# Tuning a minibinder against a Camelimonas acetyltransferase

The target was ribosomal-protein-alanine N-acetyltransferase from Camelimonas. Its site combined strands carrying many charged side chains with neighbouring loops and helical residues.

Target sequence: MSVLRWPWGSSEELVTQRLQPACAAVLAHIHAASFAHGWDEEAMAAMILDDMIQSDGLFASGQPVAPVAFVLSRCVLDEAEILTIAVSDRWRGRRASLRLLQHHLQCLAARGVRTVHLEVEEGNAPALHLYDRFGFIRTGERKGYYARADGSRATAVLMSREL

Starting binder, 90 residues: MIEVEAEKRPGNKWVFYIRFTSKSGQVANITFTVDMSNPFNPKTDPDSVRVEMDPDFSKEDDEEMERALFKLARPFKFLHFAMPYIMKNR

Modelled complex:
Amino acid sequence: MSVLRWPWGSSEELVTQRLQPACAAVLAHIHAASFAHGWDEEAMAAMILDDMIQSDGLFASGQPVAPVAFVLSRCVLDEAEILTIAVSDRWRGRRASLRLLQHHLQCLAARGVRTVHLEVEEGNAPALHLYDRFGFIRTGERKGYYARADGSRATAVLMSREL
Amino acid sequence: MIEVEAEKRPGNKWVFYIRFTSKSGQVANITFTVDMSNPFNPKTDPDSVRVEMDPDFSKEDDEEMERALFKLARPFKFLHFAMPYIMKNR
Repeated sequence: MSVLRWPWGSSEELVTQRLQPACAAVLAHIHAASFAHGWDEEAMAAMILDDMIQSDGLFASGQPVAPVAFVLSRCVLDEAEILTIAVSDRWRGRRASLRLLQHHLQCLAARGVRTVHLEVEEGNAPALHLYDRFGFIRTGERKGYYARADGSRATAVLMSREL
Repeated sequence: MIEVEAEKRPGNKWVFYIRFTSKSGQVANITFTVDMSNPFNPKTDPDSVRVEMDPDFSKEDDEEMERALFKLARPFKFLHFAMPYIMKNR
């Protein structure tokens, strides 16, 4: 069966690619909607411009500065830490984050990363399930690491994966 | 080995002092100022960053320092916003 993918393709066809500094405002917007204490546009631009940061986004076709999801990792020698991953409300689903994270890990491996670390709030079930599916294993925790708006504190779960 | 001290200044600005000692005994001293008026978006003053390294710092010593700073940044996330300036000023 042959399939024509011309302009008849869904506007929801998504591609992964490296972020550009022009994306910073959109990243800050997605991040603020996803986290209680989002990073601002200046912080996002600085991360994208940092040569030691792998920055990848998931984009609707024809929208090179308006990603619908993104991930940032700091790379040092053969190690990396995922600093943040966020998905806009419309694309919240395991499939969008799966495509993005798969691409990101491939990019990390291509630049020589062998071990990837991350931290995630214990109550963030979607993120925990995503990382478990990608073979991350729990390596520890930090109690009381995240401050919540009601004054309570939440545990950070530490995870890592070999690439 | 990494030792960290911090000194609070007016306006919730903090001066950080980091002393790294490599396995070979070479020392790097790093200082920088962070504006923490919004503690969730700390702002490193790039002009405040000073890195003084012993003259015999080897490639291995430098890699050791880079890994040590990376590990320090995991519990101290503000360091991710200072690291590009620290690395630039070596």

All structures and effects here were computed, and none was measured. Each trial applied one or more swaps to the template, the best design so far, which was replaced only when a variant outranked it.

## Trial 1: E66N/R74L/K77I

Let's begin with E66N/R74L/K77I, which was predicted to hurt binding badly. No reliable pose emerged. Binder Lys77 had formed salt bridges with target Glu81 and Glu119, and binder Arg74 had rested on target His117. Removing positive charge beside an acidic patch was a plausible cause, though no swap was isolated.

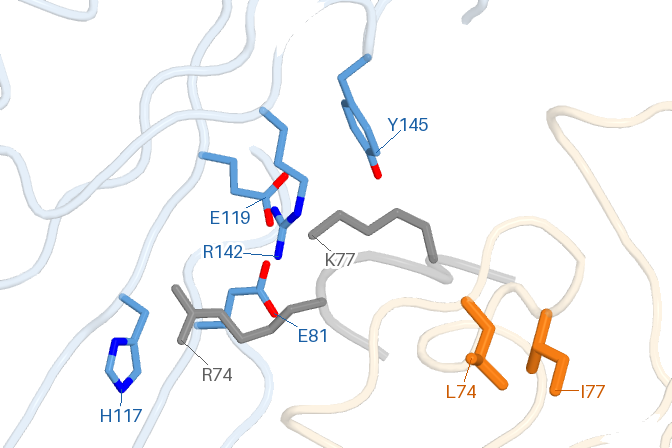
R74L/K77I overlaid on the earlier pose near target Glu81, His117 and Glu119, with old side chains gray, new ones orange and target residues blue. In every panel, a dashed line is a polar contact in that particular model; only those that persist from model to model count as bonds in the text.

## Trial 2: F40W/F81Y

With F40W/F81Y, the modelled grip was far worse, again without a dependable pose. Binder Phe40 had lain against target His37, and binder Phe81 against target Trp39, Ala43 and Met47. A larger ring, or a hydroxyl in that greasy patch, may have fitted poorly.

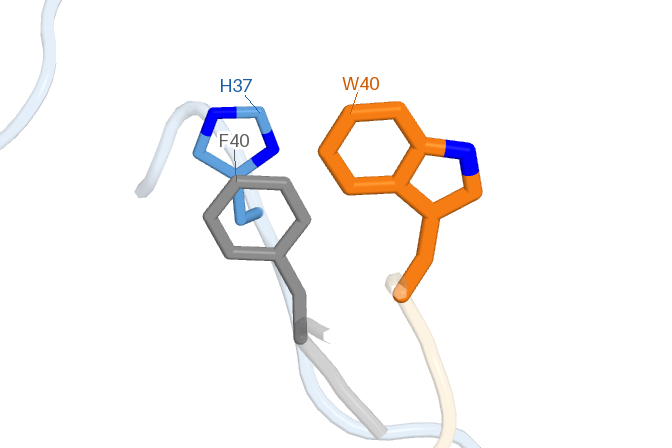
F40W overlaid on the earlier pose beside target His37.

## Trial 3: E66Q

A quick pass on E66Q suggested a large gain in predicted binding. Both side chains only grazed target Val76 and Leu77, so direct contact explained little. Shedding a negative charge near an acidic surface may have helped, and binder Asn41 now met target Trp39 and Asp40. This became the template.

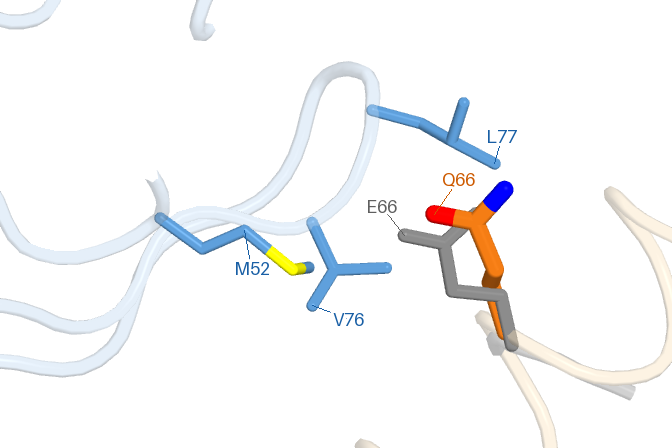
E66Q near target Met52, Val76 and Leu77.

## Trial 4: F70M/M83L

As a result of F70M/M83L, predicted affinity fell sharply. Binder Phe70 had covered target Arg74, Val76, Glu79, Ala80, Glu81 and His117; methionine no longer reached that arginine or histidine. Binder Leu83 kept its predecessor's contact with target Arg74, but binder Lys77 lost its bridge to target Glu81.

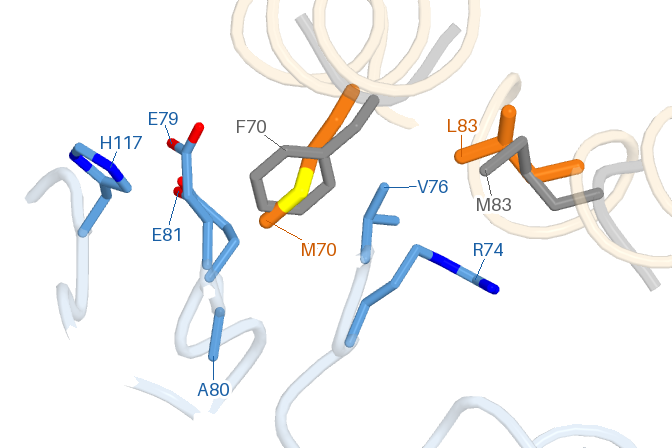
F70M/M83L among target Arg74, Val76, Glu81 and His117.

## Trial 5: K43P/H80V

Next came K43P/H80V, which greatly weakened predicted binding. Proline gave up binder Lys43's salt bridges to target Asp40 and Glu42. Valine still touched target Arg74 and Leu83 but lacked binder His80's hydrogen bonds to target Arg74 and Glu81. Either polar loss could have mattered.

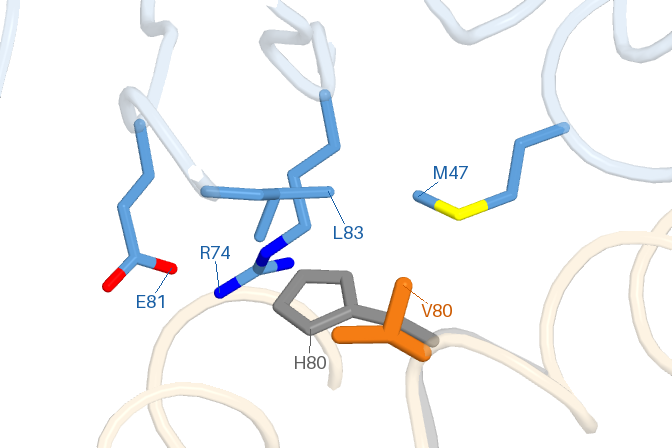
H80V beside target Arg74, Glu81 and Leu83.

## Trial 6: F40Y/Q66N

With F40Y/Q66N, the binder was expected to grip less well. Binder Tyr40 kept target His37 and added Ala147, while binder Asn66 settled against target Met52. However, binder Asn41 let go of target Trp39 and Asp40, perhaps outweighing the new contacts.

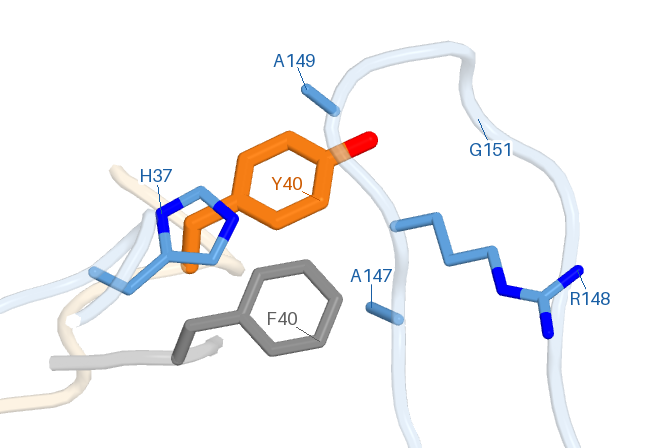
F40Y near target His37 and Ala147, with the old binder overlaid on the new pose.

## Trial 7: M83L

M83L looked binding-neutral in the prediction and was not adopted. Leucine, similarly hydrophobic, leaned on target Arg74 as methionine had. This pointed to F70M as the likelier source of the loss in trial 4.

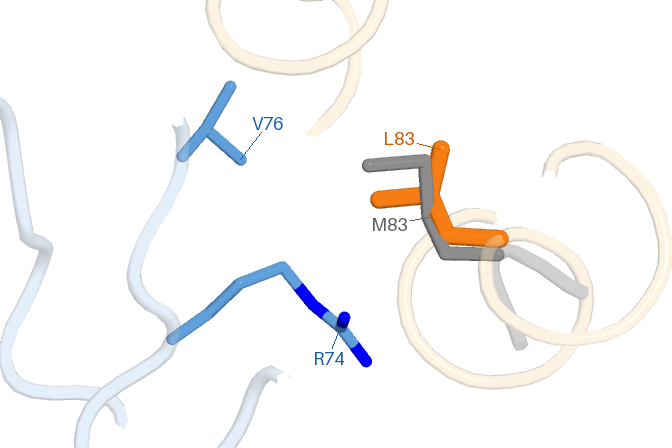
M83L beside target Arg74 and Val76.

## Trial 8: I2L/P75E/M83L

Through I2L/P75E/M83L, predicted affinity was gained, and all three swaps entered the template. Binder position 2 stayed clear of the target, and binder Glu75 only brushed target Arg142 and Tyr145. Binder Arg74 gained a salt bridge to target Glu79 and a backbone hydrogen bond to target Arg142. Since M83L alone had been neutral, the other swaps probably contributed, possibly through Glu75's charge complementing target Arg142.

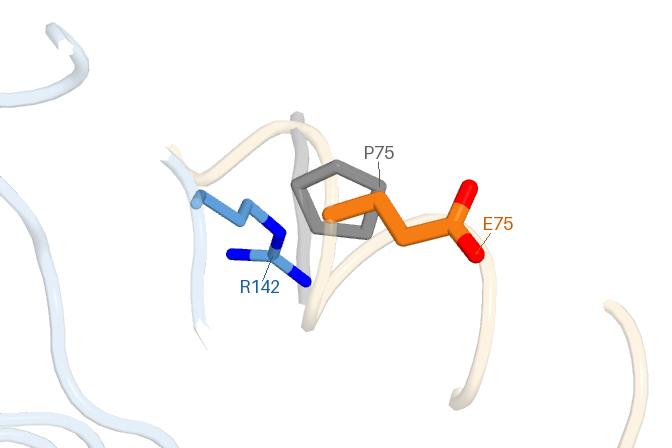
P75E near target Arg142.

## Trial 9: Q66L/R74K

Now consider Q66L/R74K, which hurt modelled binding severely. Binder Leu66 still touched target Leu77, and binder Lys74 retained arginine's partners, target Glu79, Glu81, His117 and Arg142. The contacts did not explain the drop.

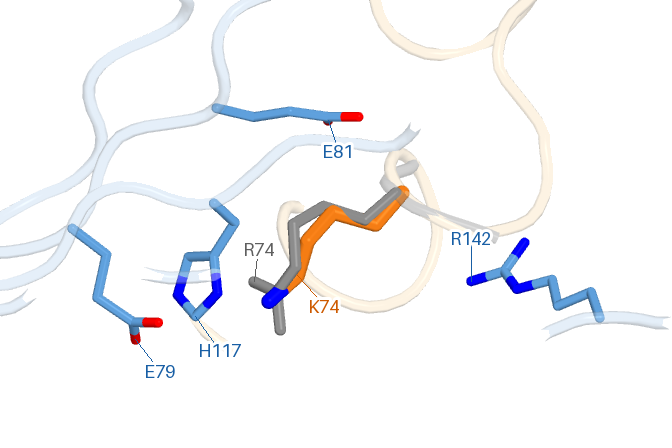
R74K among target Glu79, Glu81, His117 and Arg142.

## Trial 10: Q66L/H80Y/L83W

Carrying Q66L/H80Y/L83W, the binder had a much poorer predicted grip. Binder Tyr80 kept a hydrogen bond to target Glu81 but lost those to target Arg74, while binder Trp83 added target Val76. The bulkier rings may have shifted the binder, whose Lys43 lost its salt bridges and whose Phe81 left target Trp39. Q66L could also have contributed.

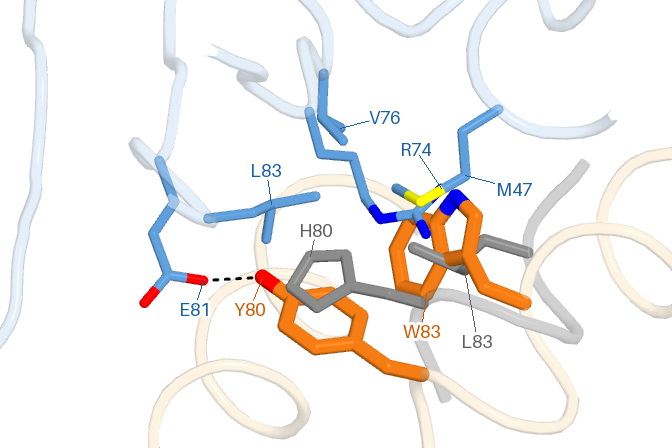
H80Y/L83W around target Arg74, Val76 and Glu81.

## Trial 11: F70H/H80R

On a quick pass, F70H/H80R seemed very damaging to predicted binding, leaving no trustworthy pose. Histidine made binder Phe70's broad packing surface smaller and more polar. Arginine put a long, positive side chain where binder His80 had bonded to target Arg74, possibly causing repulsion.

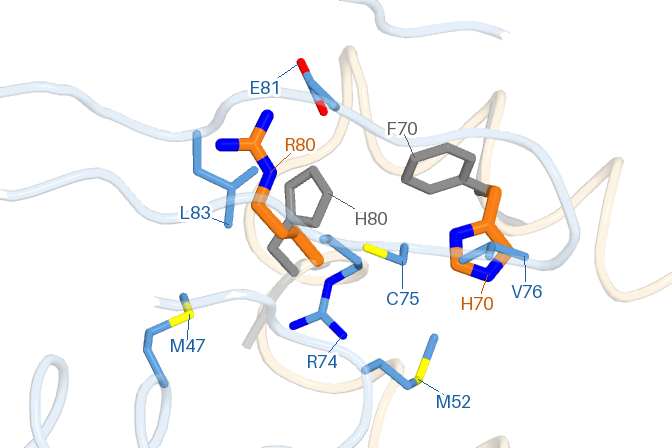
F70H/H80R overlaid on the earlier pose near target Arg74, Val76 and Glu81.

## Trial 12: R67Y/H80R

Following R67Y/H80R, much of the computed affinity was lost, and the pose was again uncertain. Binder Arg67 had lain on target Leu77 and paired with target Asp78 and Glu79, salt bridges that tyrosine cannot make. With H80R also present, the cause remained ambiguous.

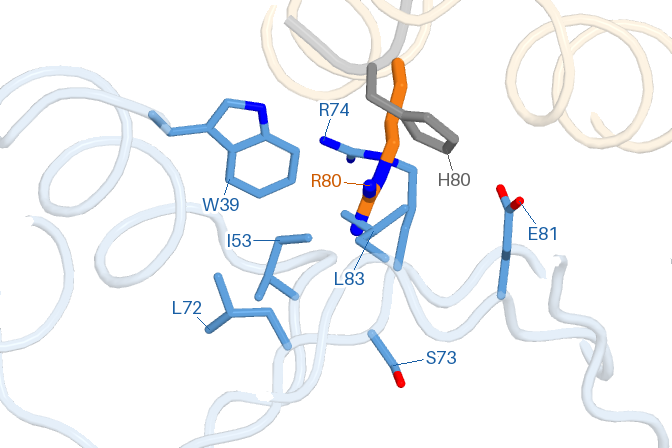
H80R overlaid on the earlier pose near target Arg74, Glu81 and Leu83.

## Trial 13: W14Y

Let's turn to W14Y, which left predicted binding about the same. Neither aromatic residue on this binder strand made lasting contact with the target, and the template kept Trp14.

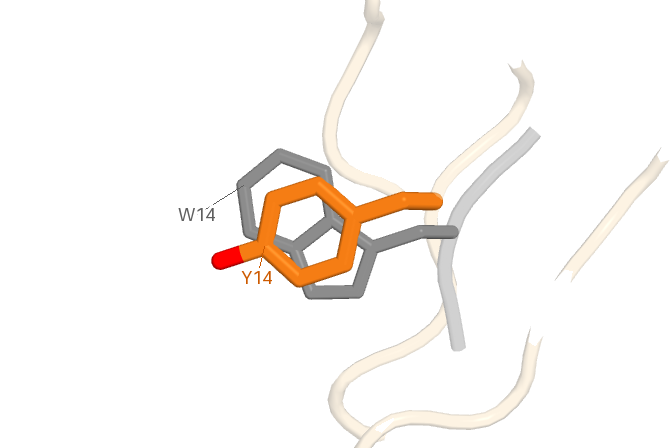
W14Y, with no target residue close enough to draw.

## Trial 14: V34A/M87Y

With V34A/M87Y, the modelled grip improved, and both swaps joined the template. Binder position 34 lay outside the interface. Binder Met87 had touched target Met52, whereas tyrosine's broad ring also reached target Val76, a plausible but unisolated benefit. Binder Phe40 gained a backbone hydrogen bond to target Trp39.

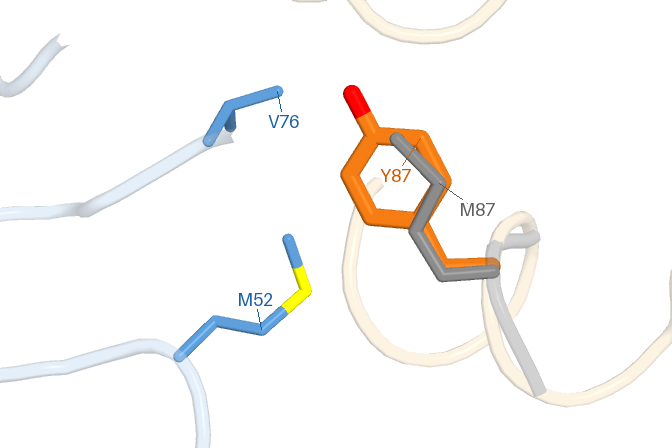
M87Y against target Met52 and Val76.

## Trial 15: H80R/Y87M

H80R/Y87M appeared to weaken predicted binding greatly. Binder Arg80 made salt bridges to target Glu81 and Glu119 but gave up histidine's packing on target Arg74 and Leu83. Binder Met87 kept tyrosine's partners, while binder Phe40 and Asn41 lost contacts around target Trp39. New salt bridges apparently could not compensate.

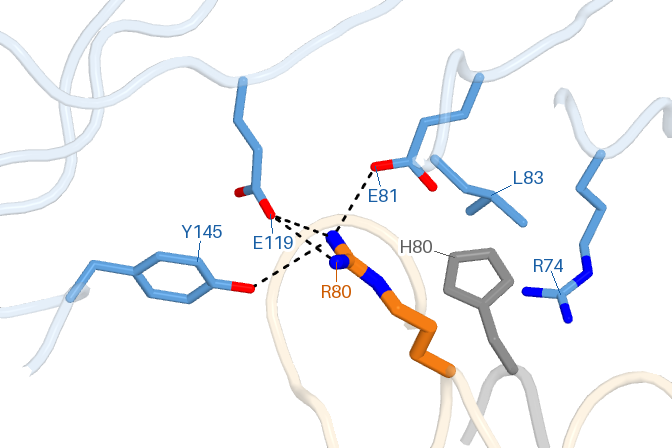
H80R among target Arg74, Glu81, Leu83 and Glu119.

## Trial 16: E63K/R74Y

As a result of E63K/R74Y, expected affinity declined. Binder Lys63 touched target Leu77 as glutamate had. Binder Tyr74 stayed on target Glu81 and His117 and hydrogen-bonded to the backbone of target Leu118, but forfeited the bridge to target Glu79. That loss may have mattered, although lysine had kept the bridge in trial 9 and that variant fared worse.

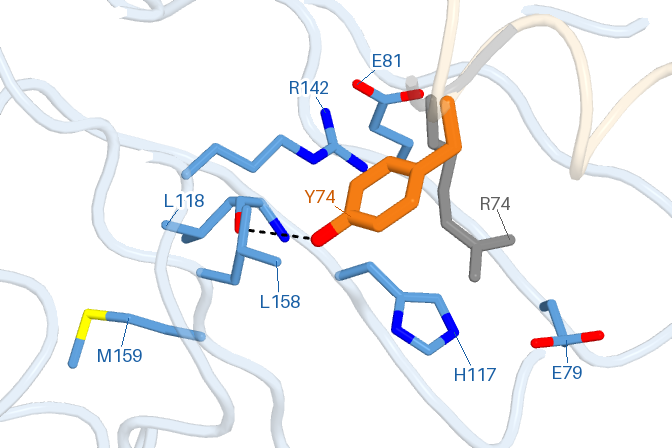
R74Y near target Glu79, Glu81, His117 and Leu118.

## Trial 17: K43S/Y87M

Take K43S/Y87M, which cut predicted binding steeply. Short, neutral serine lost binder Lys43's salt bridges to target Asp40 and Glu42, and binder Asn41 slipped from the same loop. Binder Met87 still touched target Met52 and Val76, making K43S the likelier, though unproven, cause.

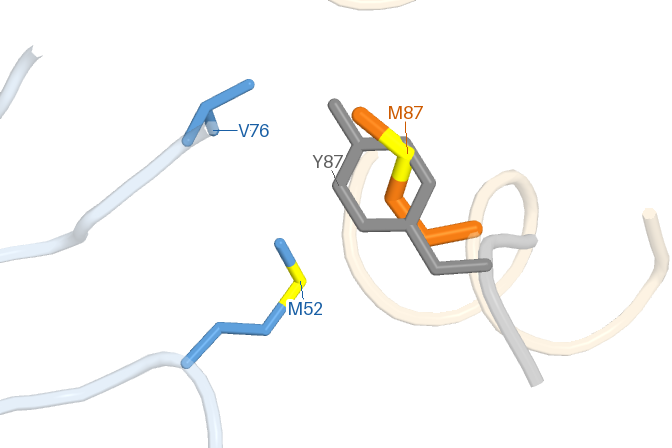
Y87M beside target Met52 and Val76.

## Trial 18: F40M/F81Y

With F40M/F81Y, the computed grip was far weaker. Binder Met40 lost phenylalanine's contacts with target His37 and Trp39. Binder Tyr81 only skimmed target Trp39 and left Met47. As in trial 2, its hydroxyl may have suited that patch poorly, but position 40 changed both times.

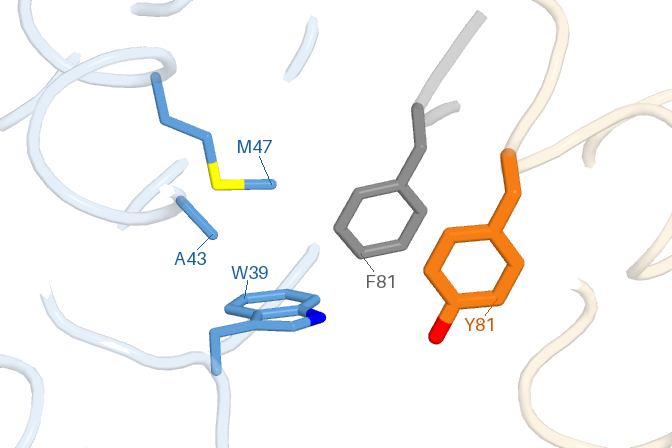
F81Y near target Trp39, Ala43 and Met47.

## What the target wants

The best design came from trial 14 and carried I2L/V34A/E66Q/P75E/M83L/M87Y. It ranked far above the start, with a confidently predicted interface.

Final sequence: MLEVEAEKRPGNKWVFYIRFTSKSGQVANITFTADMSNPFNPKTDPDSVRVEMDPDFSKEDDEEMQRALFKLAREFKFLHFALPYIYKNR

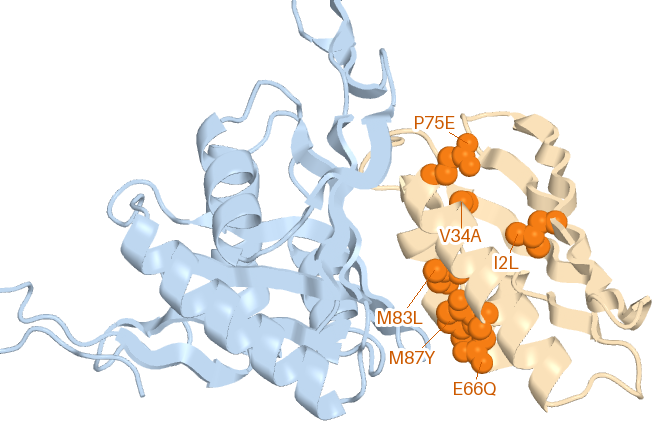
The final complex, with the target pale blue, the binder pale orange and side chains that differ from the start as orange spheres.

The predictions favored positive binder residues facing the target's acids: Lys43 for Asp40 and Glu42, Arg67 for Asp78 and Glu79, Arg74 for Glu79, and Lys77 for Glu81 and Glu119. Nearby, neutral glutamine at binder position 66 gave the only gain traceable to a single swap.

For packing, they favored binder Phe40 on target His37, Phe70 across the target's strands, Phe81 on target Trp39 and Met47, and Tyr87 on target Met52 and Val76. Binder His80 combined compact packing with hydrogen bonds to target Arg74 and Glu81. Binder position 83 accepted methionine or leucine, and position 75 accommodated glutamate beside target Arg142.

The predictions argued against removing those positive charges, replacing the binder's interface phenylalanines or His80, and loosening its hold around target Trp39 and Asp40. Most of these swaps came in combinations, so their individual costs remained uncertain.